The target is halocyanin from Roseobacteraceae.

Target sequence: MRPMTGALLAAITLLGACGLTGPANTAAPRAADDAIVEMTNDLQFAPAVLTISAGSTVAFSNGSLLDHTVHGNPVAAAHPQDVALPEGAAPFQARVPAGQIYRHAFNTPGTYRYYCDPHHGLGMKGTIIVTAR

Starting nanobody, numbered sequentially along the chain: QVQLQESGGGLVQAGGSLRLSCAASGTGINVNSMGWYRQAPGKERELVAGISSSGKATYADSVKSRFTISRDNAKNTVYLQMNSLKPEDTAVYYCAAVIIGRGLRLYWGQGTQVTVSS

Co-folded model of the target and the binder:
Amino acid sequence: MRPMTGALLAAITLLGACGLTGPANTAAPRAADDAIVEMTNDLQFAPAVLTISAGSTVAFSNGSLLDHTVHGNPVAAAHPQDVALPEGAAPFQARVPAGQIYRHAFNTPGTYRYYCDPHHGLGMKGTIIVTAR
Amino acid sequence: QVQLQESGGGLVQAGGSLRLSCAASGTGINVNSMGWYRQAPGKERELVAGISSSGKATYADSVKSRFTISRDNAKNTVYLQMNSLKPEDTAVYYCAAVIIGRGLRLYWGQGTQVTVSS
Repeated sequence: MRPMTGALLAAITLLGACGLTGPANTAAPRAADDAIVEMTNDLQFAPAVLTISAGSTVAFSNGSLLDHTVHGNPVAAAHPQDVALPEGAAPFQARVPAGQIYRHAFNTPGTYRYYCDPHHGLGMKGTIIVTAR
Repeated sequence: QVQLQESGGGLVQAGGSLRLSCAASGTGINVNSMGWYRQAPGKERELVAGISSSGKATYADSVKSRFTISRDNAKNTVYLQMNSLKPEDTAVYYCAAVIIGRGLRLYWGQGTQVTVSS
């Protein structure tokens, strides 16, 4: 079964927050070390800024009806000013269709900036701060 | 087994209204986003409107202000009120839902025809 390519949806919402701003239908994070970044119908990574310790895995969870991407690869970025990796950090890049999850382990301390390709112009950008253990 | 059951399609004159409904059913389901796609002949399927479990709604630009999406979480049911219908709205409308089970998964209804005559 082949899903459709996502259509653009423009939505206005706010009250992004530090930490997890969980909606009512939130699945619990995996026990262990997974942190969750939700990818939303109103074109946001939630939370927009997430702080984790080095070695943590982040689950980019697309519970929306739109296809999203996670683009943290400076050499491949159409908008490299919106991508940043700490020195020595592995780039990360994935297509995350509606109803899918992408997991990535963040081992190198520092600040990572990334965006969603189709929704970059609508402000769909995120930051992950990785602290040393 | 997750099932999405649409209802409410049909034939209507331009300027008229229709209300679509879609109920998600299944044992122990936890429904995240629900919404509606449509596909007109010869065109790609497009997202019309989506609504999160918390009630945040989003709309395609072409239907904004004319269509209203809502949901009843107790019934796992999504509604699309379609007002001021135009011939360009003619399409098969598909219910879609992202449902949490062993992981996330997108489910589709079978589709309901909406035909807007001029």

All structures and outcomes here are computed, so each verdict reflects a prediction and not an experiment.

## Candidate 1: N30I

For N30I, in CDR1, the prediction is improved binding relative to the starting design. Neither asparagine nor isoleucine keeps a stable contact with the target, although the binder settles into a somewhat altered position. The contacts do not explain the gain. N30I is carried forward, and this candidate becomes the incumbent, the best design so far.

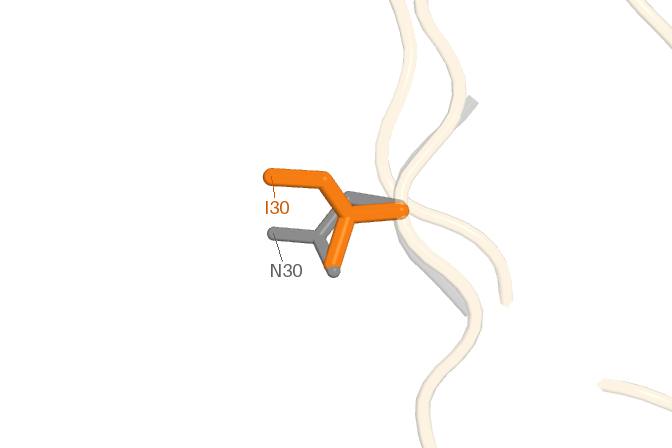
N30I, with the old binder overlaid on the new pose, the old side chain gray and the new one orange; target residues, blue in close-ups, are too distant to appear here. Only one of the repeated predictions is pictured each time, with dashes for its possible hydrogen bonds; only those that persist from model to model count as bonds in the text.

## Candidate 2: L106A

The L106A variant is predicted to bind the target far worse than the incumbent. In CDR3, L106 rests against target A98. With alanine, the binder docks differently, and this residue instead meets target N41 and hydrogen-bonds through its own backbone to target D42. The larger nonpolar side chain may be needed to hold the original arrangement. L106 is retained.

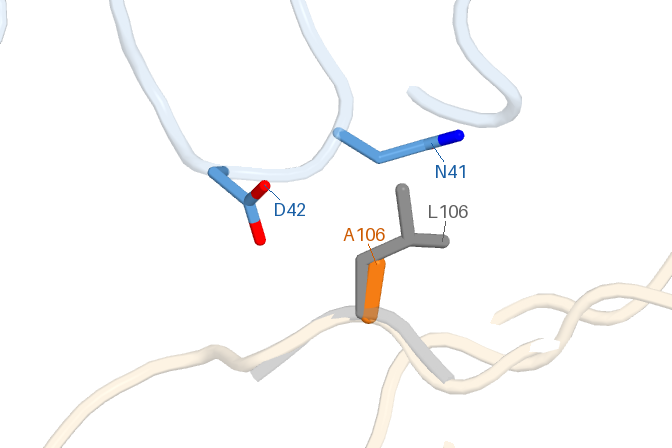
L106A with target N41 and D42, the old binder overlaid on the new pose.

## Candidate 3: S33L and T58Q

The computed affinity of the S33L/T58Q variant is much lower than the incumbent's. In CDR1, S33 hydrogen-bonds to target N41 and the backbone of target G63, and lies against target S64 and L65. In CDR2, T58 contacts target N41 and D42. The variant has no reliably modelled binding arrangement, so its contacts are unknown. Leucine lacks the serine hydroxyl and may crowd the site, but the paired substitutions cannot be judged separately. Both are discarded.

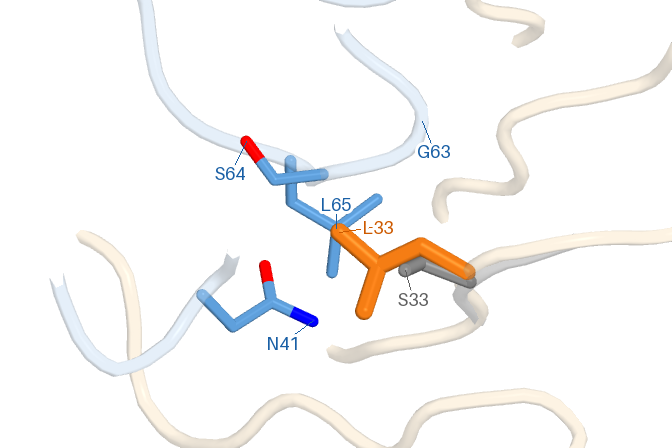
S33L with target N41, G63, S64 and L65, the variant overlaid on the earlier design's pose.

## Candidate 4: N32I and L104Q

For the N32I/L104Q variant, predicted binding improves. Position 32, in CDR1, contacts target G63 with either side chain. In CDR3, L104 lies against target G99 and I101, whereas Q104 keeps the I101 contact and hydrogen-bonds to target S61 and the backbone of target N62. Glutamine plausibly suits these strand residues because its amide finds polar partners while the rest of the side chain stays near I101. Neither substitution is tested alone, so the credit remains shared. Both enter the incumbent.

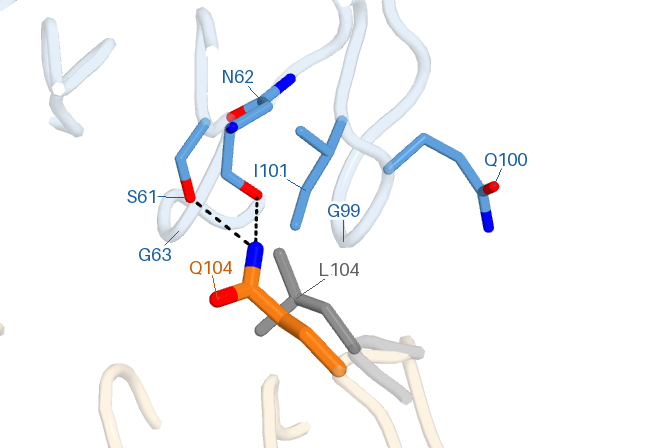
L104Q with target S61, N62, G63, G99, Q100 and I101.

## Candidate 5: Q104W

In the Q104W variant, modelled recognition of the target is far poorer. Tryptophan spreads across target S61, N62, G63, G99 and I101, but the glutamine's hydrogen bonds to S61 and N62 disappear. Broader contact apparently does not compensate for covering polar groups with a bulky ring that leaves them unpaired. The incumbent keeps Q104.

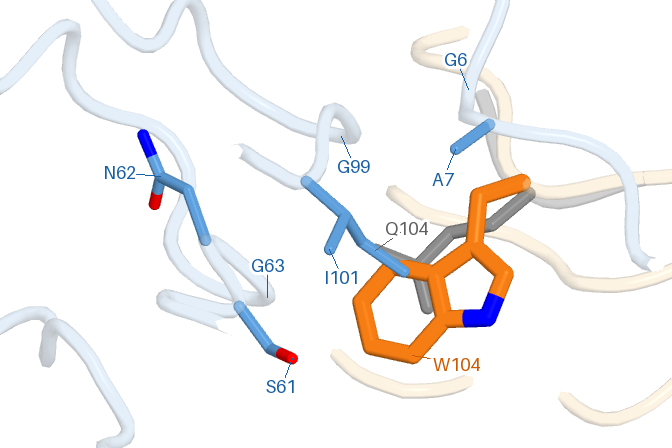
Q104W with target residues including S61, N62, G63, G99 and I101, the old binder overlaid on the new pose.

## Candidate 6: L106N

With L106N, the binder is predicted to hold the target less tightly. Asparagine still reaches target A98, but the binder moves somewhat and the amide gains no hydrogen bond. A polar group is probably a poorer partner than leucine for the methyl group of A98. Together with L106A, this suggests that both size and hydrophobicity matter here. L106 stays.

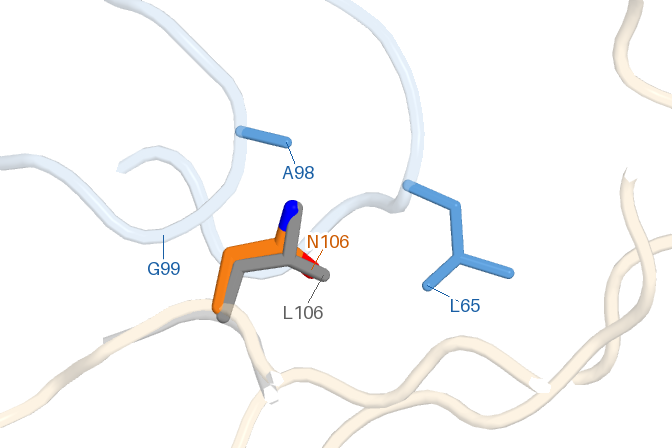
L106N with target L65, A98 and G99.

## Candidate 7: T58N and V98T

For T58N with V98T, the prediction is weakened binding relative to the incumbent. N58 keeps the threonine's contact with target N41 but loses target D42. In CDR3, binder V98 lies against target G63 and G99. Threonine keeps G63, loses G99 and hydrogen-bonds to the backbone of target G63 and S64. The new bonds evidently do not secure a net gain, though either substitution could be responsible for the loss. Neither is kept.

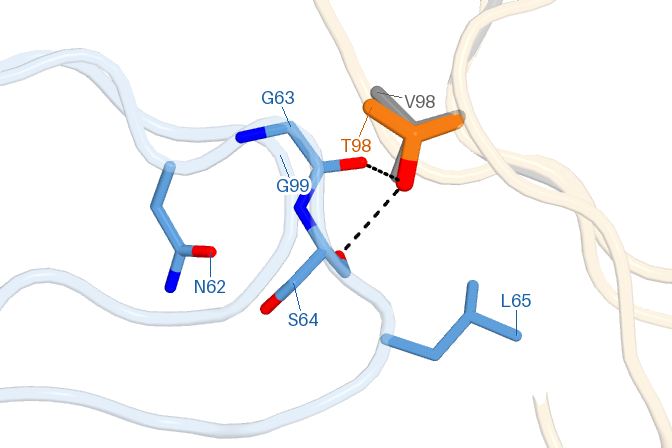
V98T with target N62, G63, S64, L65 and G99, the old binder overlaid on the new pose.

## Candidate 8: S52D

The S52D variant is predicted to bind the target better. This CDR2 position only grazes target N41, whether it holds serine or aspartate. The added negative charge forms no identified salt bridge or hydrogen bond with the target, so the contacts leave the improvement unexplained. S52D joins the incumbent.

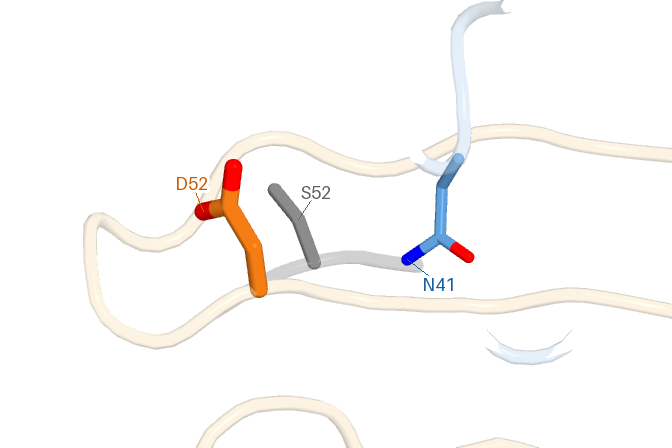
S52D with target N41.

## Candidate 9: S33E

Compared with the incumbent, the S33E variant has a much lower computed affinity. S33 hydrogen-bonds to the backbone of target G63 and sits against target L65, while the glutamate variant cannot be placed on the target with confidence. This single substitution shows that position 33 is sensitive in its own right. Glutamate, like leucine, is larger than serine and lacks its hydroxyl, so the site probably calls for a small hydrogen-bond donor. S33 is retained.

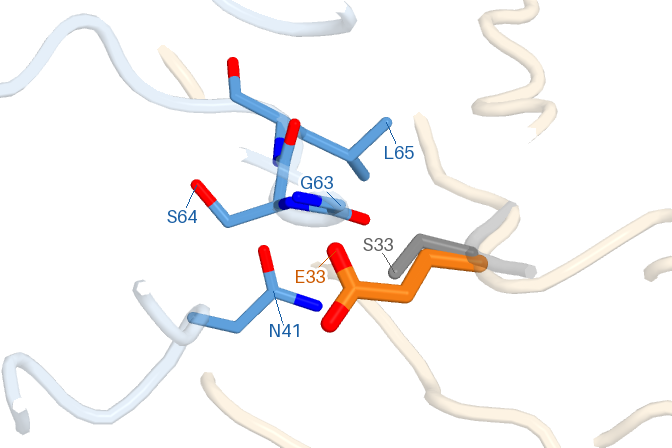
S33E with target N41, G63, S64 and L65, the variant overlaid on the earlier design's pose.

## Candidate 10: K56R

For the K56R variant, predicted binding deteriorates. In CDR2, K56 lies against target D42 and forms a salt bridge with it. Arginine preserves the positive charge, but the binder is somewhat displaced and R56 only brushes D42. Loss of the salt bridge is a likely cause of the decline. The incumbent keeps K56.

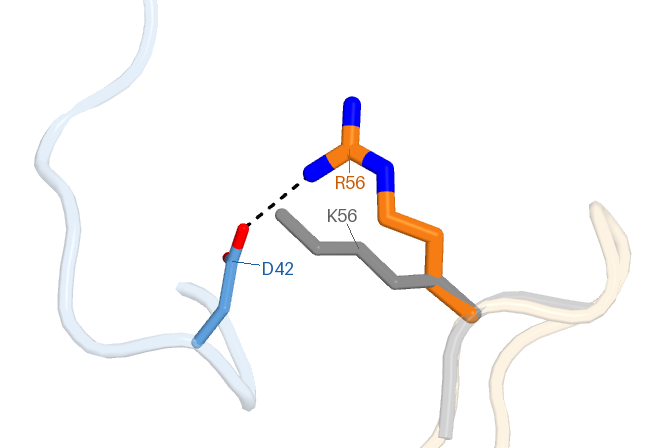
K56R with target D42, the old binder overlaid on the new pose.

## Candidate 11: G50P

In the G50P variant, modelled recognition of the target is better. G50, in CDR2, makes only marginal contact with target N41 and L65, whereas the proline ring sits against both. Elsewhere, binder A96 gains contact with target L65 and binder R105 with target T26, while binder T58 loses target N41. Proline probably fills space that glycine leaves empty between these target loops, and may also stiffen the binder's backbone. G50P is carried forward.

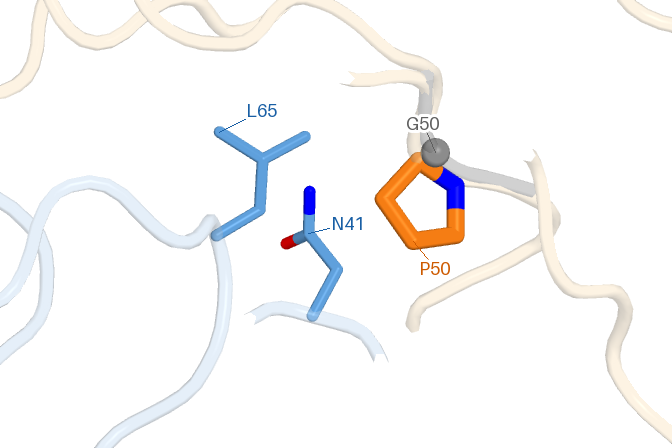
G50P with target N41 and L65.

## Candidate 12: K56R

With K56R, now made in the incumbent carrying P50, the binder is predicted to hold the target about as tightly. Arginine forms the salt bridge with target D42 this time, although the lysine's additional close contact with D42 is lost, as is the contact between binder R105 and target T26. The contrast with candidate 10 suggests that the bridge itself is what matters, and that arginine's ability to form it depends on the surrounding design. With no gain, K56 remains.

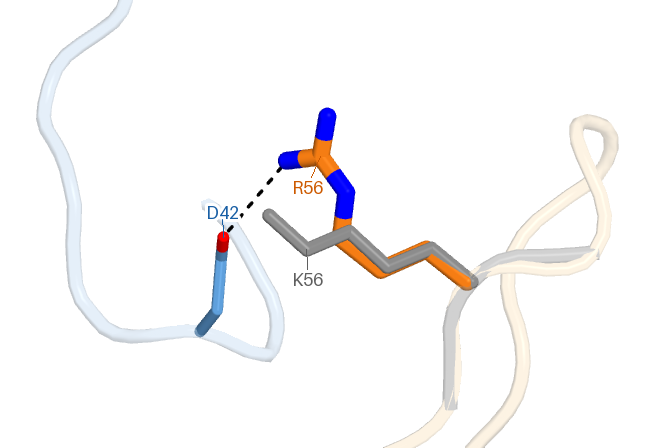
K56R with target D42, the old binder overlaid on the new pose.

## Candidate 13: S33L and L106T

For S33L with L106T, the prediction is greatly weakened binding relative to the incumbent. S33 hydrogen-bonds to target N41 and the G63 backbone and touches target L65, while L106 contacts target A98. No dependable complex emerges for the variant. Both positions have already proved sensitive, so the loss cannot be assigned to either, although every candidate that replaces S33 has lacked a reliable binding arrangement. Both substitutions are discarded.

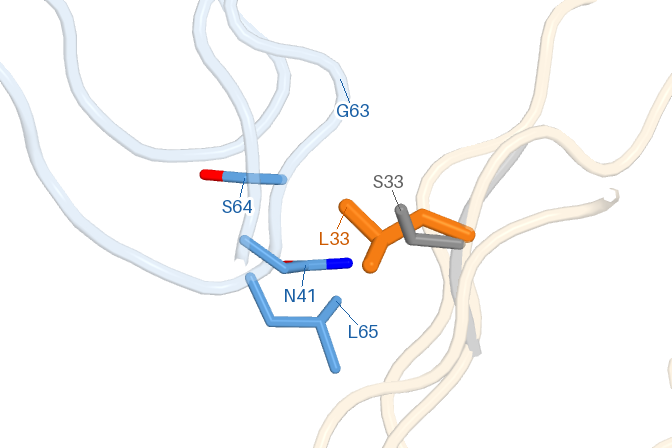
S33L with target N41, G63, S64 and L65, the variant overlaid on the earlier design's pose.

## Candidate 14: V98N

The V98N variant is predicted to bind the target worse. Asparagine hydrogen-bonds to the backbone of target N62, G63 and S64 and keeps the valine's contact with G63, but loses target G99. The binder also moves. Its S33 and L106 gain contact with target S64 and L65, respectively, and the Q104 backbone bonds to target Q100. However, binder A96 leaves target L65, and Q104 loses its hydrogen bond to target S61 and its contact with target I101.

As in candidate 7, a polar residue at position 98 adds hydrogen bonds without a net benefit. Here they may come at the expense of neighboring interactions. V98 is retained.

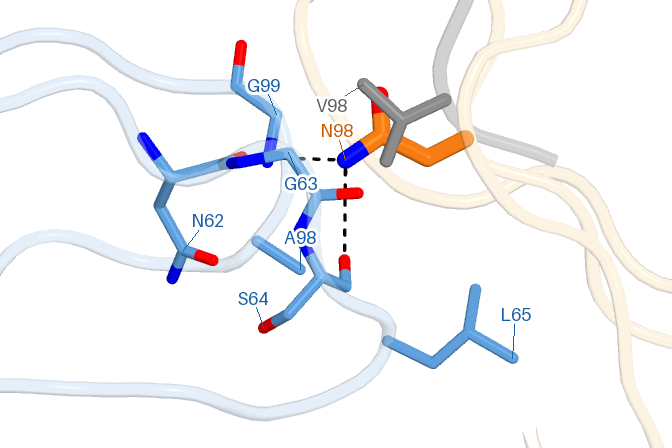
V98N with target N62, G63, S64, L65, A98 and G99.

## Candidate 15: L106F

The computed affinity of the L106F variant is about the same as the incumbent's. Phenylalanine keeps the leucine's contact with target A98 and also reaches target L65, while binder R105 loses target T26. The result fits a preference for a large hydrophobic side chain at this position, with no evident advantage from the aromatic ring. L106 stays.

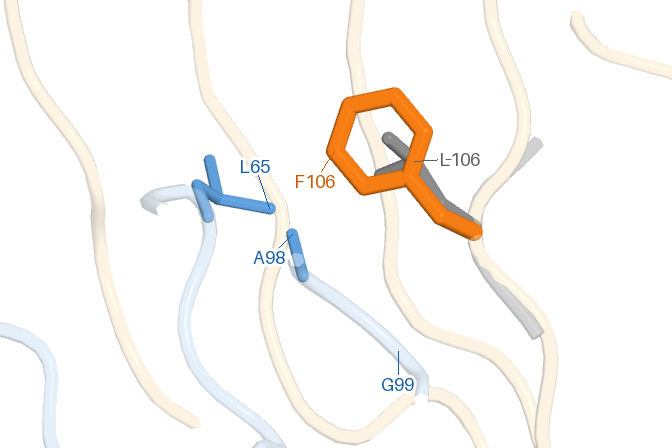
L106F with target L65, A98 and G99.

## Final design and target preferences

The best design overall is candidate 11, which carries N30I, N32I, G50P, S52D and L104Q. Its interface is modelled with confidence, and its predicted binding is far better than that of the starting nanobody.

Final sequence: QVQLQESGGGLVQAGGSLRLSCAASGTGIIVISMGWYRQAPGKERELVAPIDSSGKATYADSVKSRFTISRDNAKNTVYLQMNSLKPEDTAVYYCAAVIIGRGQRLYWGQGTQVTVSS

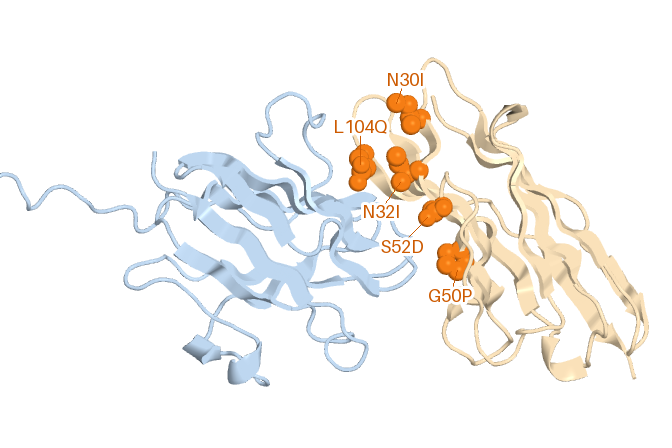
The final complex, with the target pale blue, the binder pale orange and the side chains that differ from the start shown as orange spheres.

The predictions favor a binder that surrounds the target's G63–L66 loop with close contacts and a few well-placed hydrogen bonds. Binder S33 pairs with target N41 and the G63 backbone, and appears to need its small size and hydroxyl. Binder P50, A96 and framework L47 lie against target L65, whose backbone hydrogen-bonds to framework Y37. Of these residues, only position 50 is varied, and proline is preferred to glycine.

In CDR3, the predictions favor nonpolar valine at 98 against target G63 and G99, glutamine at 104 to reach target S61 and I101, and leucine or phenylalanine at 106 against target A98. In CDR2, they favor a salt bridge from position 56 to target D42, which lysine provides more consistently than arginine. Binder I30 and D52 help for reasons the contacts do not reveal, and I32 is supported only in combination with Q104.

The changes to avoid, by these predictions, are larger side chains at 33, tryptophan at 104, small or polar residues at 106, and polar replacements at 98, even when they add hydrogen bonds.